# Mutations in an antibody Fv designed against kinesin light chain from Rotaria sordida

Target, kinesin light chain (possibly a single domain): MGDYSKALEFYENSLKIREKALSPNHPSLATSYNNIGEVYRNMGDYSKALEFHEKSLKIREKALPPNHPDLAMSYNNIGAVYNNMGDYSKALEFYEKAHKIKEKALPPNHPELAISYGNIGQVYNNMGN

Starting antibody heavy and light chains, each numbered sequentially: VH: EVQLVESGGGLVKPGGSLKLSCAASGFTFSDYAMSWVRQTPEKRLEWVAMINDDGDRKYYPDSVKGRFTISRDNAKNTLYLQMSSLRSEDTAMYYCARFKLPSGFDYWGQGTLVTVSS VL: DIQMTQSPASQSASLGESVTITCLASQTIEQYLAWYQQKPGKSPQLLIYAASNLADGVPSRFSGSGSGTKFSFKISSLQAEDFVSYYCQQTYMFPLTFGGGTKLEIK

Folding the sequences together gives this model.
């Protein structure tokens, strides 16, 4: 069991420092937003989790070249929030975006592809409930 | 074999317009991000534009933003660069290049020369 | 923007010697660095990607190392065809930027 309040405190302090030191689209800012979004997802605050993960994705889409692995990470994390919320249509949309990036970057038998297929399979299983 | 062939370069006056083309063959064009990279007379390399595989995201440095437009036609395996409001500092050899992480620019065309001069 | 400072701008060497070219990034680019070779009158060709991986068909006398902000490119046992120009480039974030180049000349 983690201490979400302390995790947020330290991640928010890190974000404040980075906001003053770095340009607005710097990938390190996206990392800070991603970390905060994951804490909110673990707390069950899916509205705030989406807010921060979408801020992270916006930066990454502007700053990183096409098919960068961190783009796949952002899509995967947003898919996970929608899956937790029971919005399986949106969860599939984002998990499939992450999967397409991994397919283009990785060989056909790579373990990361297996994880990506597993995420999609989990959503379909949840839909059957 | 991967081939990229640029065309459409030439002499143009400042303020003018020019459209470059790049014909791609030897790979599935629609699977790759594509880019234009230019080399100045001083031999400096400058990234000019990038477009993702389906064409819905386009990227430019500030030096050309608002003046250049990258586009692609995946049915014709062709990459384009529409250049407008050309300046003398746009004089360069323009290369078509394929982009793929982690490699970067793994294949380049032979280039097409653009000269901006009064 | 990430500035790439490549040194030296030119280098003289003899056949069979080794040379090292350095590229400094103004901020971390992790391992997202490529090295290109450009022969006179030709387009650049990828030699090394992700700082240290040889592209397909590149001879083993070429090598790269580094991470973060400091990167090195080495040619061991120089051959006649190696006396051309070399460029580094970061692939970490937009705008993508190149080093100023190094022209390698035979002594």
């Amino acid at each position: 069991m983690g201490d979400y309040s302390k995790a947020l405190e330290f991640y928010e302090n890190s974000l404040k420092i980075r906001e003053k030191a770095l340009s607005p689209n710097h990938p390190s800012l996206a990392t800070s937003y991603n970390n905060i979004g994951e804490v909110y997802r673990n707390m069950g605050d899916y509205s705030k989790a989406l807010e921060f993960h979408e801020k992270s994705l916006k930066i990454r889409e502007k700053a990183l070249p096409p098919n960068h692995p961190d783009l796949a990470m952002s899509y995967n994390n947003i898919g996970a929030v929608y899956n937790n919320m029971g919005d399986y249509s949106k969860a599939l949309e984002f998990y499939e975006k992450a999967h397409k990036i991994k397919e283009k970057a990785l060989p056909p038998n790579h373990p990361e592809l297996a994880i990506s297929y597993g995420n999609i399979g989990q959503v379909y299983n949840n839909m059957g409930n | 074999e991967v081939q990229l062939v640029e065309s459409g370069g030439g002499l143009v006056k400042p303020g003018g317009s020019l459209k470059l083309s790049c014909a791609a063959s030897g790979f599935t064009f629609s699977d790759y991000a594509m880019s234009w990279v230019r080399q100045t007379p001083e031999k400096r390399l400058e990234w000019v534009a990038m477009i993702n595989d389906d064409g819905d995201r386009k990227y430019y440095p500030d030096s050309v933003k608002g003046r250049f437009t990258i586009s692609r036609d995946n049915a014709k395996n062709t990459l384009y660069l529409q250049m407008s409001s050309l300046r003398s500092e746009d004089t360069a050899m323009y290369y078509c290049a394929r982009f793929k992480l982690p490699s970067g620019f793994d294949y380049w065309g032979q280039g097409t020369l653009v000269t901006v001069s009064s | 923007d990430i500035q790439m400072t490549q040194s030296p701008a030119s280098q003289s060497a003899s056949l069979g010697e080794s040379v090292t070219i350095t590229c400094l990034a103004s901020q971390t680019i992790e391992q997202y660095l490529a090295w290109y070779q450009q022969k006179p009158g030709k387009s650049p060709q990828l030699l090394i990607y992700a700082a240290s991986n040889l592209a397909d068909g590149v001879p083993s006398r070429f090598s790269g190392s580094g991470s973060g902000t400091k990167f090195s490119f080495k040619i061991s046992s120089l051959q006649a065809e190696d006396f051309v120009s070399y460029y580094c480039q970061q692939t970490y974030m937009f705008p993508l930027t190149f080093g100023g180049g190094t022209k390698l000349e035979i002594k």

All structures and binding outcomes here were predicted by computer, and none was measured.

Mutant 1. Heavy-chain F99W enlarged a CDR-H3 residue that packed against Pro65 in a target loop. Computed binding went up, and the mutation was kept. Trp99 touched both Pro65 and Pro66 and hydrogen-bonded to the Pro66 backbone. Heavy-chain Leu101 gained target Asn67, while heavy-chain Asn52 and light-chain Met93 each lost a packing contact. The indole probably suits this site because it offers the prolines a broad face and also carries an NH donor.

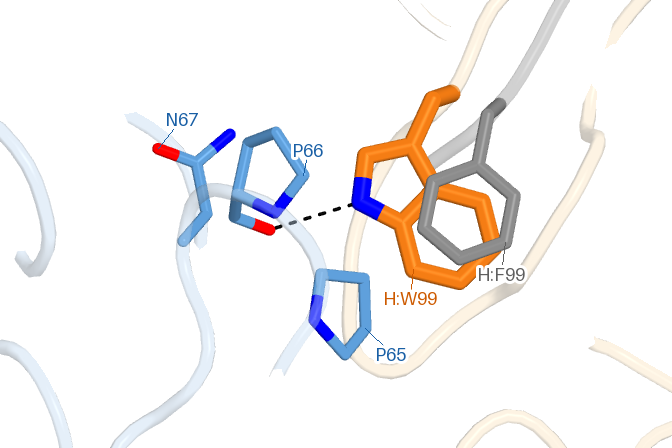
Heavy-chain F99W beside target Pro65, Pro66 and Asn67, with the old side chain in gray, the new one in orange and target residues in blue. Each close-up shows one of several predicted models, with close polar atoms joined by dashes; the text goes by what most predictions agree on, which may be fewer bonds.

Mutant 2. Light-chain Y92N, in CDR-L3, replaced a tyrosine that packed on target Pro27 and hydrogen-bonded through its backbone to His68. The mutant scored far below the best design so far and was dropped. No reliable binding pose was predicted. In this background, the aromatic ring on Pro27 may have been needed to seat the light chain.

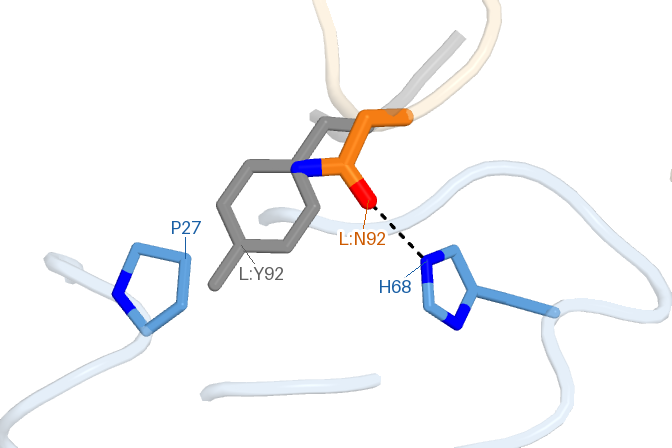
Light-chain Y92N with target Pro27 and His68.

Mutant 3. Heavy-chain Y59W was combined with light-chain Y92H and F94Q. Tyr59, in CDR-H2, had touched target Pro66 and the Glu61 backbone, and Tyr92 had contacted Pro27 and His68. Phe94, in CDR-L3, had packed along target Ala63 to Pro65, with a backbone hydrogen bond to Ala63. The combination was inferior by the score and was not kept. The antibody adopted a different pose, with Trp59 on target Pro24, His92 at Ser23 and His26, and Gln94 bonded to the backbone from Lys20 to Leu22. These contacts apparently did not make up for the original ones.

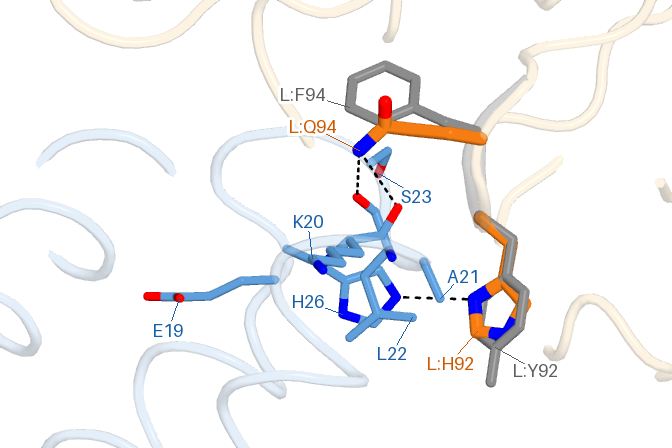
Light-chain F94Q and Y92H with target Glu19 to Ser23 and His26, the old binder being superimposed on the new pose.

Mutant 4. Heavy-chain N52G and D53E, both in CDR-H2, were made with light-chain F94G. Asn52 had only grazed target Pro66, Asp53 had formed a salt bridge with Lys104, and Phe94 had lain along Ala63 to Pro65. Computed binding fell sharply, and the set was discarded. The complex could not be modelled with confidence. Two new glycines may have removed packing and loosened the antibody loops, although the individual effects were not separated.

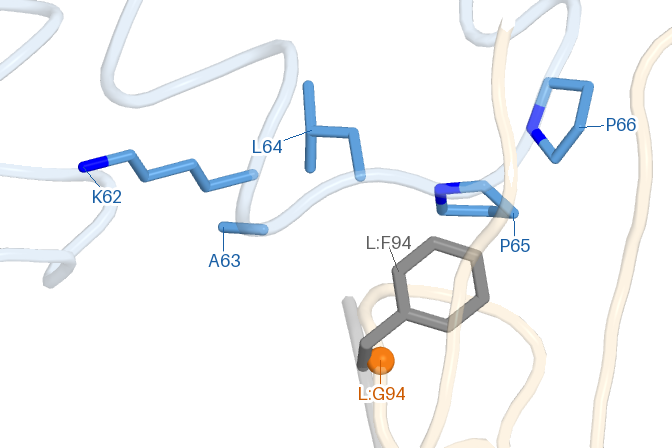
Light-chain F94G with target Lys62 to Pro66.

Mutant 5. Heavy-chain D31Y altered a CDR-H1 residue whose backbone hydrogen-bonded to Lys104, on a target helix. It scored below the best design so far, which was retained. Tyr31 packed on Lys104 and bonded to the backbone of target Glu103, but the original hydrogen bond was gone. That loss, or the removal of a negative charge near the lysine, may have outweighed the new contacts.

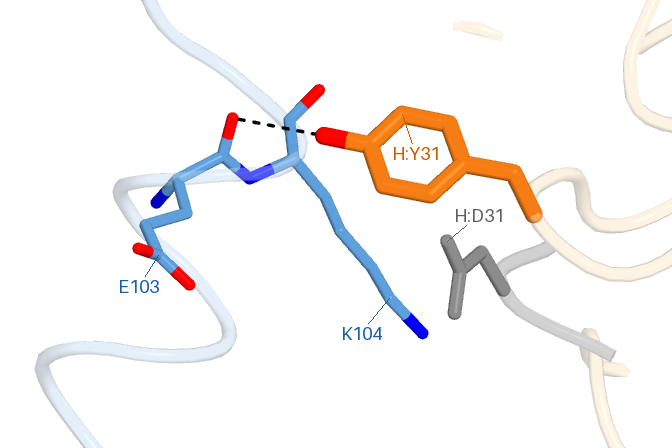
Heavy-chain D31Y with target Glu103 and Lys104.

Mutant 6. Heavy-chain K100R and P102I, in CDR-H3, accompanied light-chain F94Y. Lys100 and Pro102 had made marginal contact with target Lys104 and Ala105, respectively, while Phe94 packed on Ala63 to Pro65. The mutant was far inferior by the score and was set aside. With no dependable pose, the cause was uncertain. Removing the proline could have reshaped CDR-H3, or the added hydroxyl could have fitted poorly against a largely nonpolar patch.

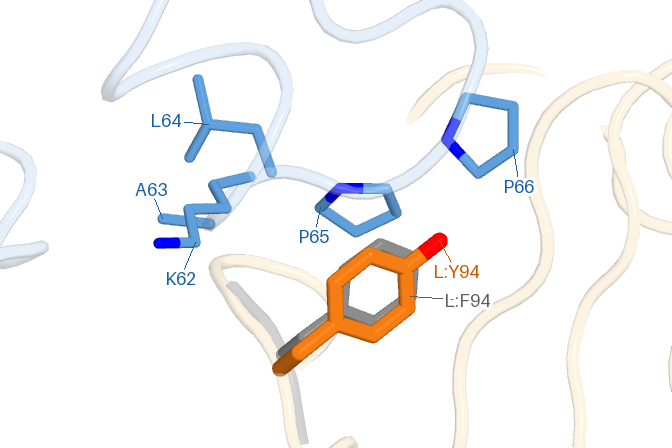
Light-chain F94Y with target Lys62 to Pro66.

Mutant 7. Heavy-chain Y59L and K100S were introduced together. Tyr59 had packed on target Pro66 and hydrogen-bonded to the Glu61 backbone, whereas Lys100 lay just within reach of target Lys104. Computed binding went down steeply, and neither mutation was kept. No convincing pose emerged. Leucine lacks both the flat ring and the hydroxyl of tyrosine, which offers a plausible explanation, but K100S may also have contributed.

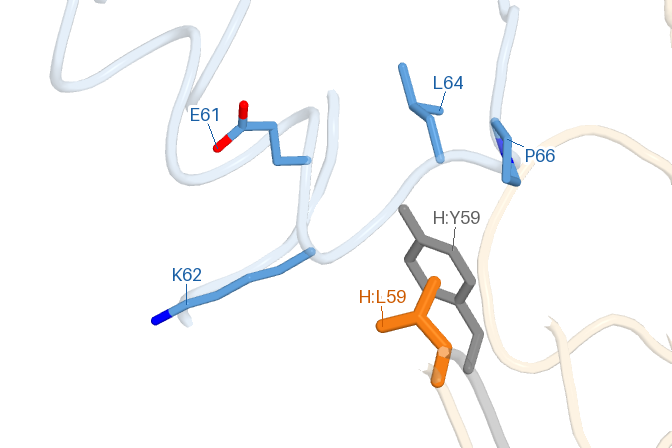
Heavy-chain Y59L with target Glu61, Lys62, Leu64 and Pro66.

Mutant 8. Light-chain T91I put a larger, nonpolar side chain at a CDR-L3 position that only brushed target Pro65. The mutant scored below the best design so far and was not carried forward. Ile91 made the same faint contact, and heavy-chain Asn52 regained its packing on Pro66. The contacts did not explain the decline.

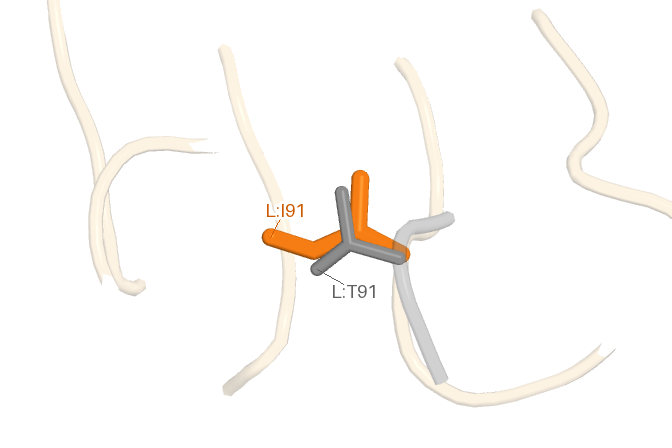
Light-chain T91I, with no target residue near enough to be drawn.

Mutant 9. Heavy-chain D31Y and L101M were combined with light-chain Q27E. Asp31 had bonded through its backbone to target Lys104, Leu101 in CDR-H3 had packed on Asn67 and His68, and Gln27 in CDR-L1 had hydrogen-bonded to His26. This mutant was superior by the score and became the best design so far. Met101 and Glu27 kept their predecessors' partners. Tyr31 again touched Lys104 and the Glu103 backbone, but this time the backbone bond to Lys104 survived. Flexible methionine may fit the target loop more closely, and glutamate may be a better acceptor for histidine. Since D31Y alone had lowered the score, the gain probably involved one or both of the other mutations.

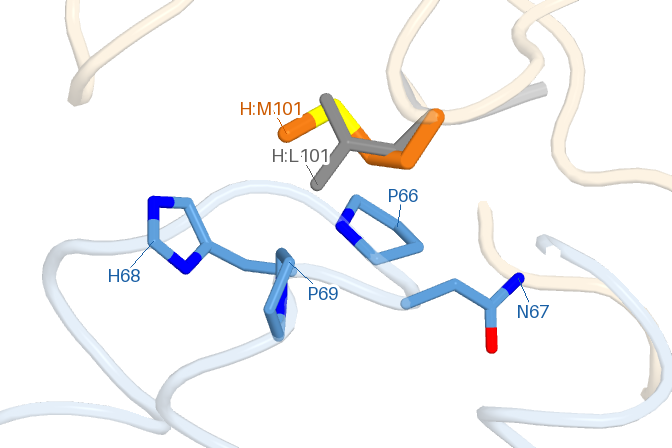
Heavy-chain L101M with target Pro66, Asn67, His68 and Pro69.

Mutant 10. Light-chain Y92T shortened the side chain that rested on target Pro27. Computed binding dropped substantially, and tyrosine was retained. Thr92 made only glancing contacts with Pro27 and the target loop around Pro65. Light-chain Glu27 switched from target His26 to Ser23, and light-chain Thr28 and Met93 gained contacts. Heavy-chain Tyr31 lost its bond to Lys104, and heavy-chain Arg57 its packing on Glu61. Threonine seemingly gave no firm contact in exchange for the ring, allowing the interface to shift.

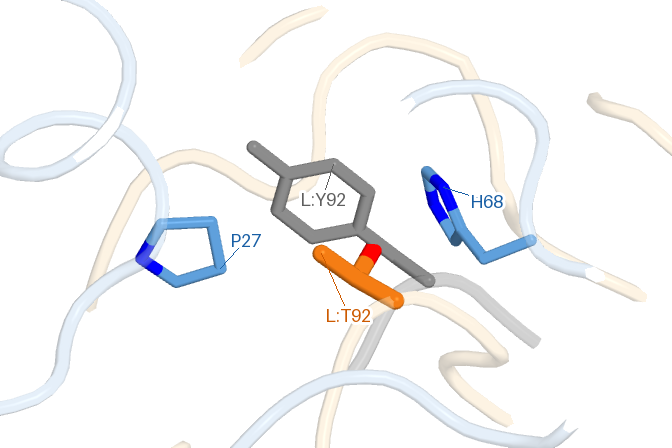
Light-chain Y92T with target Pro27 and His68.

Mutant 11. Heavy-chain Y31S and D53Y were made with light-chain E27I. Tyr31 had engaged target Glu103 and Lys104, Asp53 had paired with Lys104, and Glu27 had hydrogen-bonded to His26. The mutant scored far below the best design so far and was abandoned. Its pose could not be assigned reliably. Giving up a salt bridge, aromatic packing and the bond to His26 at once probably weakened both ends of the modelled interface.

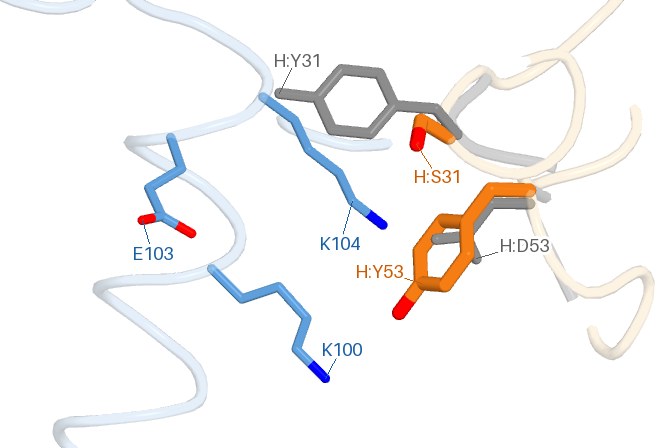
Heavy-chain D53Y and Y31S with target Lys100, Glu103 and Lys104.

Mutant 12. Heavy-chain R57H, in CDR-H2, was joined by light-chain E27S and Y32T, in CDR-L1. Arg57 had packed against target Glu61 and formed a salt bridge with it, Glu27 had bonded to His26, and Tyr32 had packed on His68. The result was markedly inferior by the score, and none of the three was kept. No trustworthy pose was obtained. All the new side chains were shorter, and histidine is mostly uncharged, so they may have failed to hold the former partners.

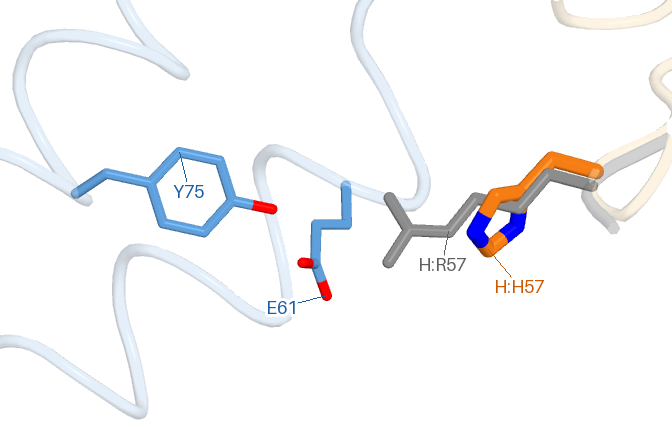
Heavy-chain R57H with target Glu61 and Tyr75.

Mutant 13. Heavy-chain W99Y replaced the tryptophan that covered target Pro65 and Pro66 and bonded to the Pro66 backbone. Computed binding went down by a large margin, so tryptophan stayed. Like the original phenylalanine, Tyr99 packed only on Pro65, and heavy-chain Asn52 again touched Pro66. A single ring appears too small to span both prolines, and the hydroxyl did not reproduce the indole's hydrogen bond.

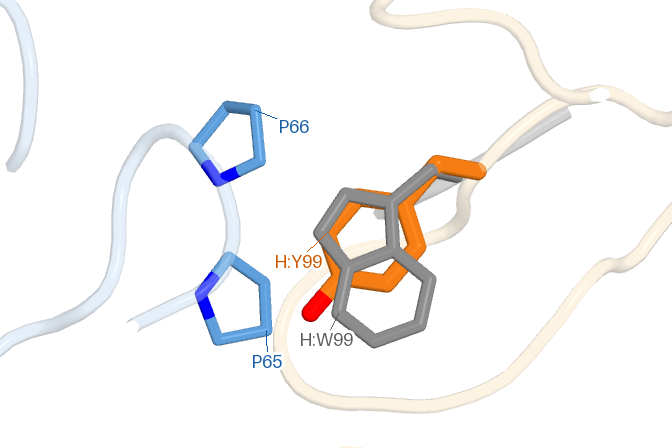
Heavy-chain W99Y with target Pro65 and Pro66.

Mutant 14. Heavy-chain D53E was paired with light-chain Y92N. Asp53 had formed the salt bridge to target Lys104, and Tyr92 had packed on Pro27. The pair scored above the best design so far, and both were kept. The longer Glu53 preserved the salt bridge and also hydrogen-bonded to target Asn67. Asn92 bonded to His68 through both side chain and backbone, and light-chain Tyr32 gained packing on Pro69. These contacts likely compensated for the missing ring. Y92N had scored far lower in mutant 2, so its effect evidently depended on D53E, the mutations from mutant 9, or both.

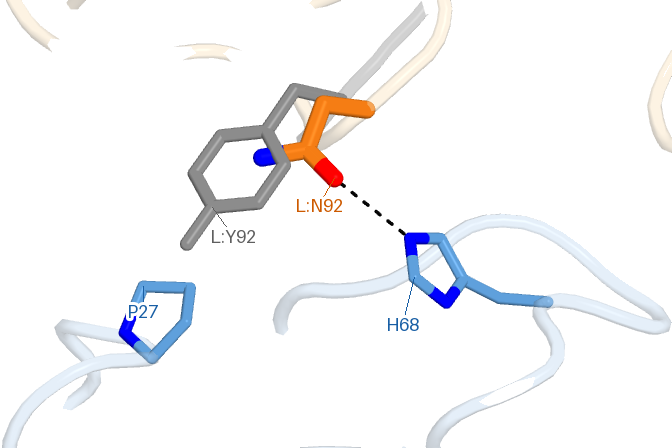
Light-chain Y92N with target Pro27 and His68.

Mutant 15. Light-chain F94G removed the side chain that packed on target Leu64 and Pro65, at a position whose backbone bonded to Ala63. The mutant was inferior by the score and was not adopted. Gly94 kept the backbone bond but lost the packing, although light-chain Leu96 now touched Pro65. The phenyl ring thus seems to add nonpolar contact that its neighbor could not fully replace.

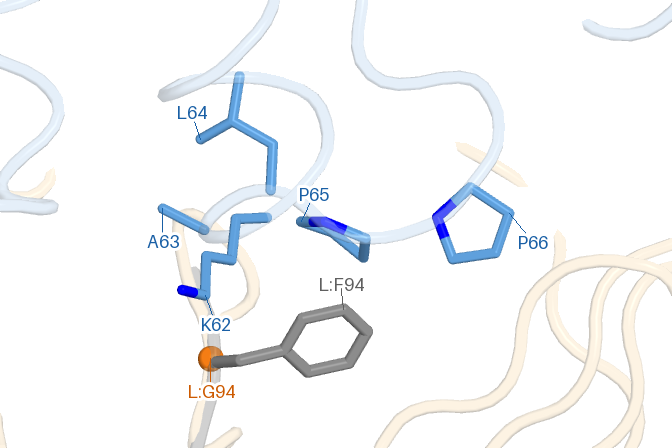
Light-chain F94G with target Lys62 to Pro66.

Mutant 14 was the best design overall, scoring far above the start with a confidently predicted interface. It carried heavy-chain D31Y, D53E, F99W and L101M, and light-chain Q27E and Y92N.

Final sequences: VH: EVQLVESGGGLVKPGGSLKLSCAASGFTFSYYAMSWVRQTPEKRLEWVAMINEDGDRKYYPDSVKGRFTISRDNAKNTLYLQMSSLRSEDTAMYYCARWKMPSGFDYWGQGTLVTVSS VL: DIQMTQSPASQSASLGESVTITCLASETIEQYLAWYQQKPGKSPQLLIYAASNLADGVPSRFSGSGSGTKFSFKISSLQAEDFVSYYCQQTNMFPLTFGGGTKLEIK

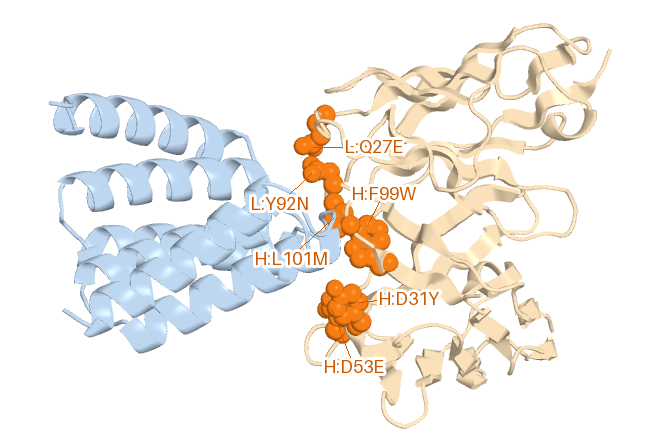
The whole final complex, with the target in pale blue, the binder in pale orange and side chains that differ from the start as orange spheres.

The predictions favor a binder that encloses the target loop from Leu64 to His68, covering its prolines with aromatic rings. The clearest preferences were for tryptophan at heavy-chain 99, which spans Pro65 and Pro66 and bonds to the backbone, and for a phenyl ring at light-chain 94. Heavy-chain Ala33, Met50 and Tyr59 add packing on Pro66, while heavy-chain Met101 and light-chain Tyr32 cover His68 and Pro69.

Around this core, the favored design places complementary polar groups: an acid at heavy-chain 53 for target Lys104, arginine at heavy-chain 57 for Glu61, and a hydrogen-bonding side chain at light-chain 27 for His26. Heavy-chain Tyr31 packs on Lys104, and light-chain Asn92 bonds to His68 in place of a ring on Pro27, but both were favored only in combination with other mutations.

The predictions argue against smaller rings at heavy-chain 99, glycine at light-chain 94, threonine at light-chain 92, isoleucine at light-chain 91, and removing several peripheral contacts together. Light-chain Glu30 remained close to the like-charged target Asp70, a possible repulsion that no mutant tested.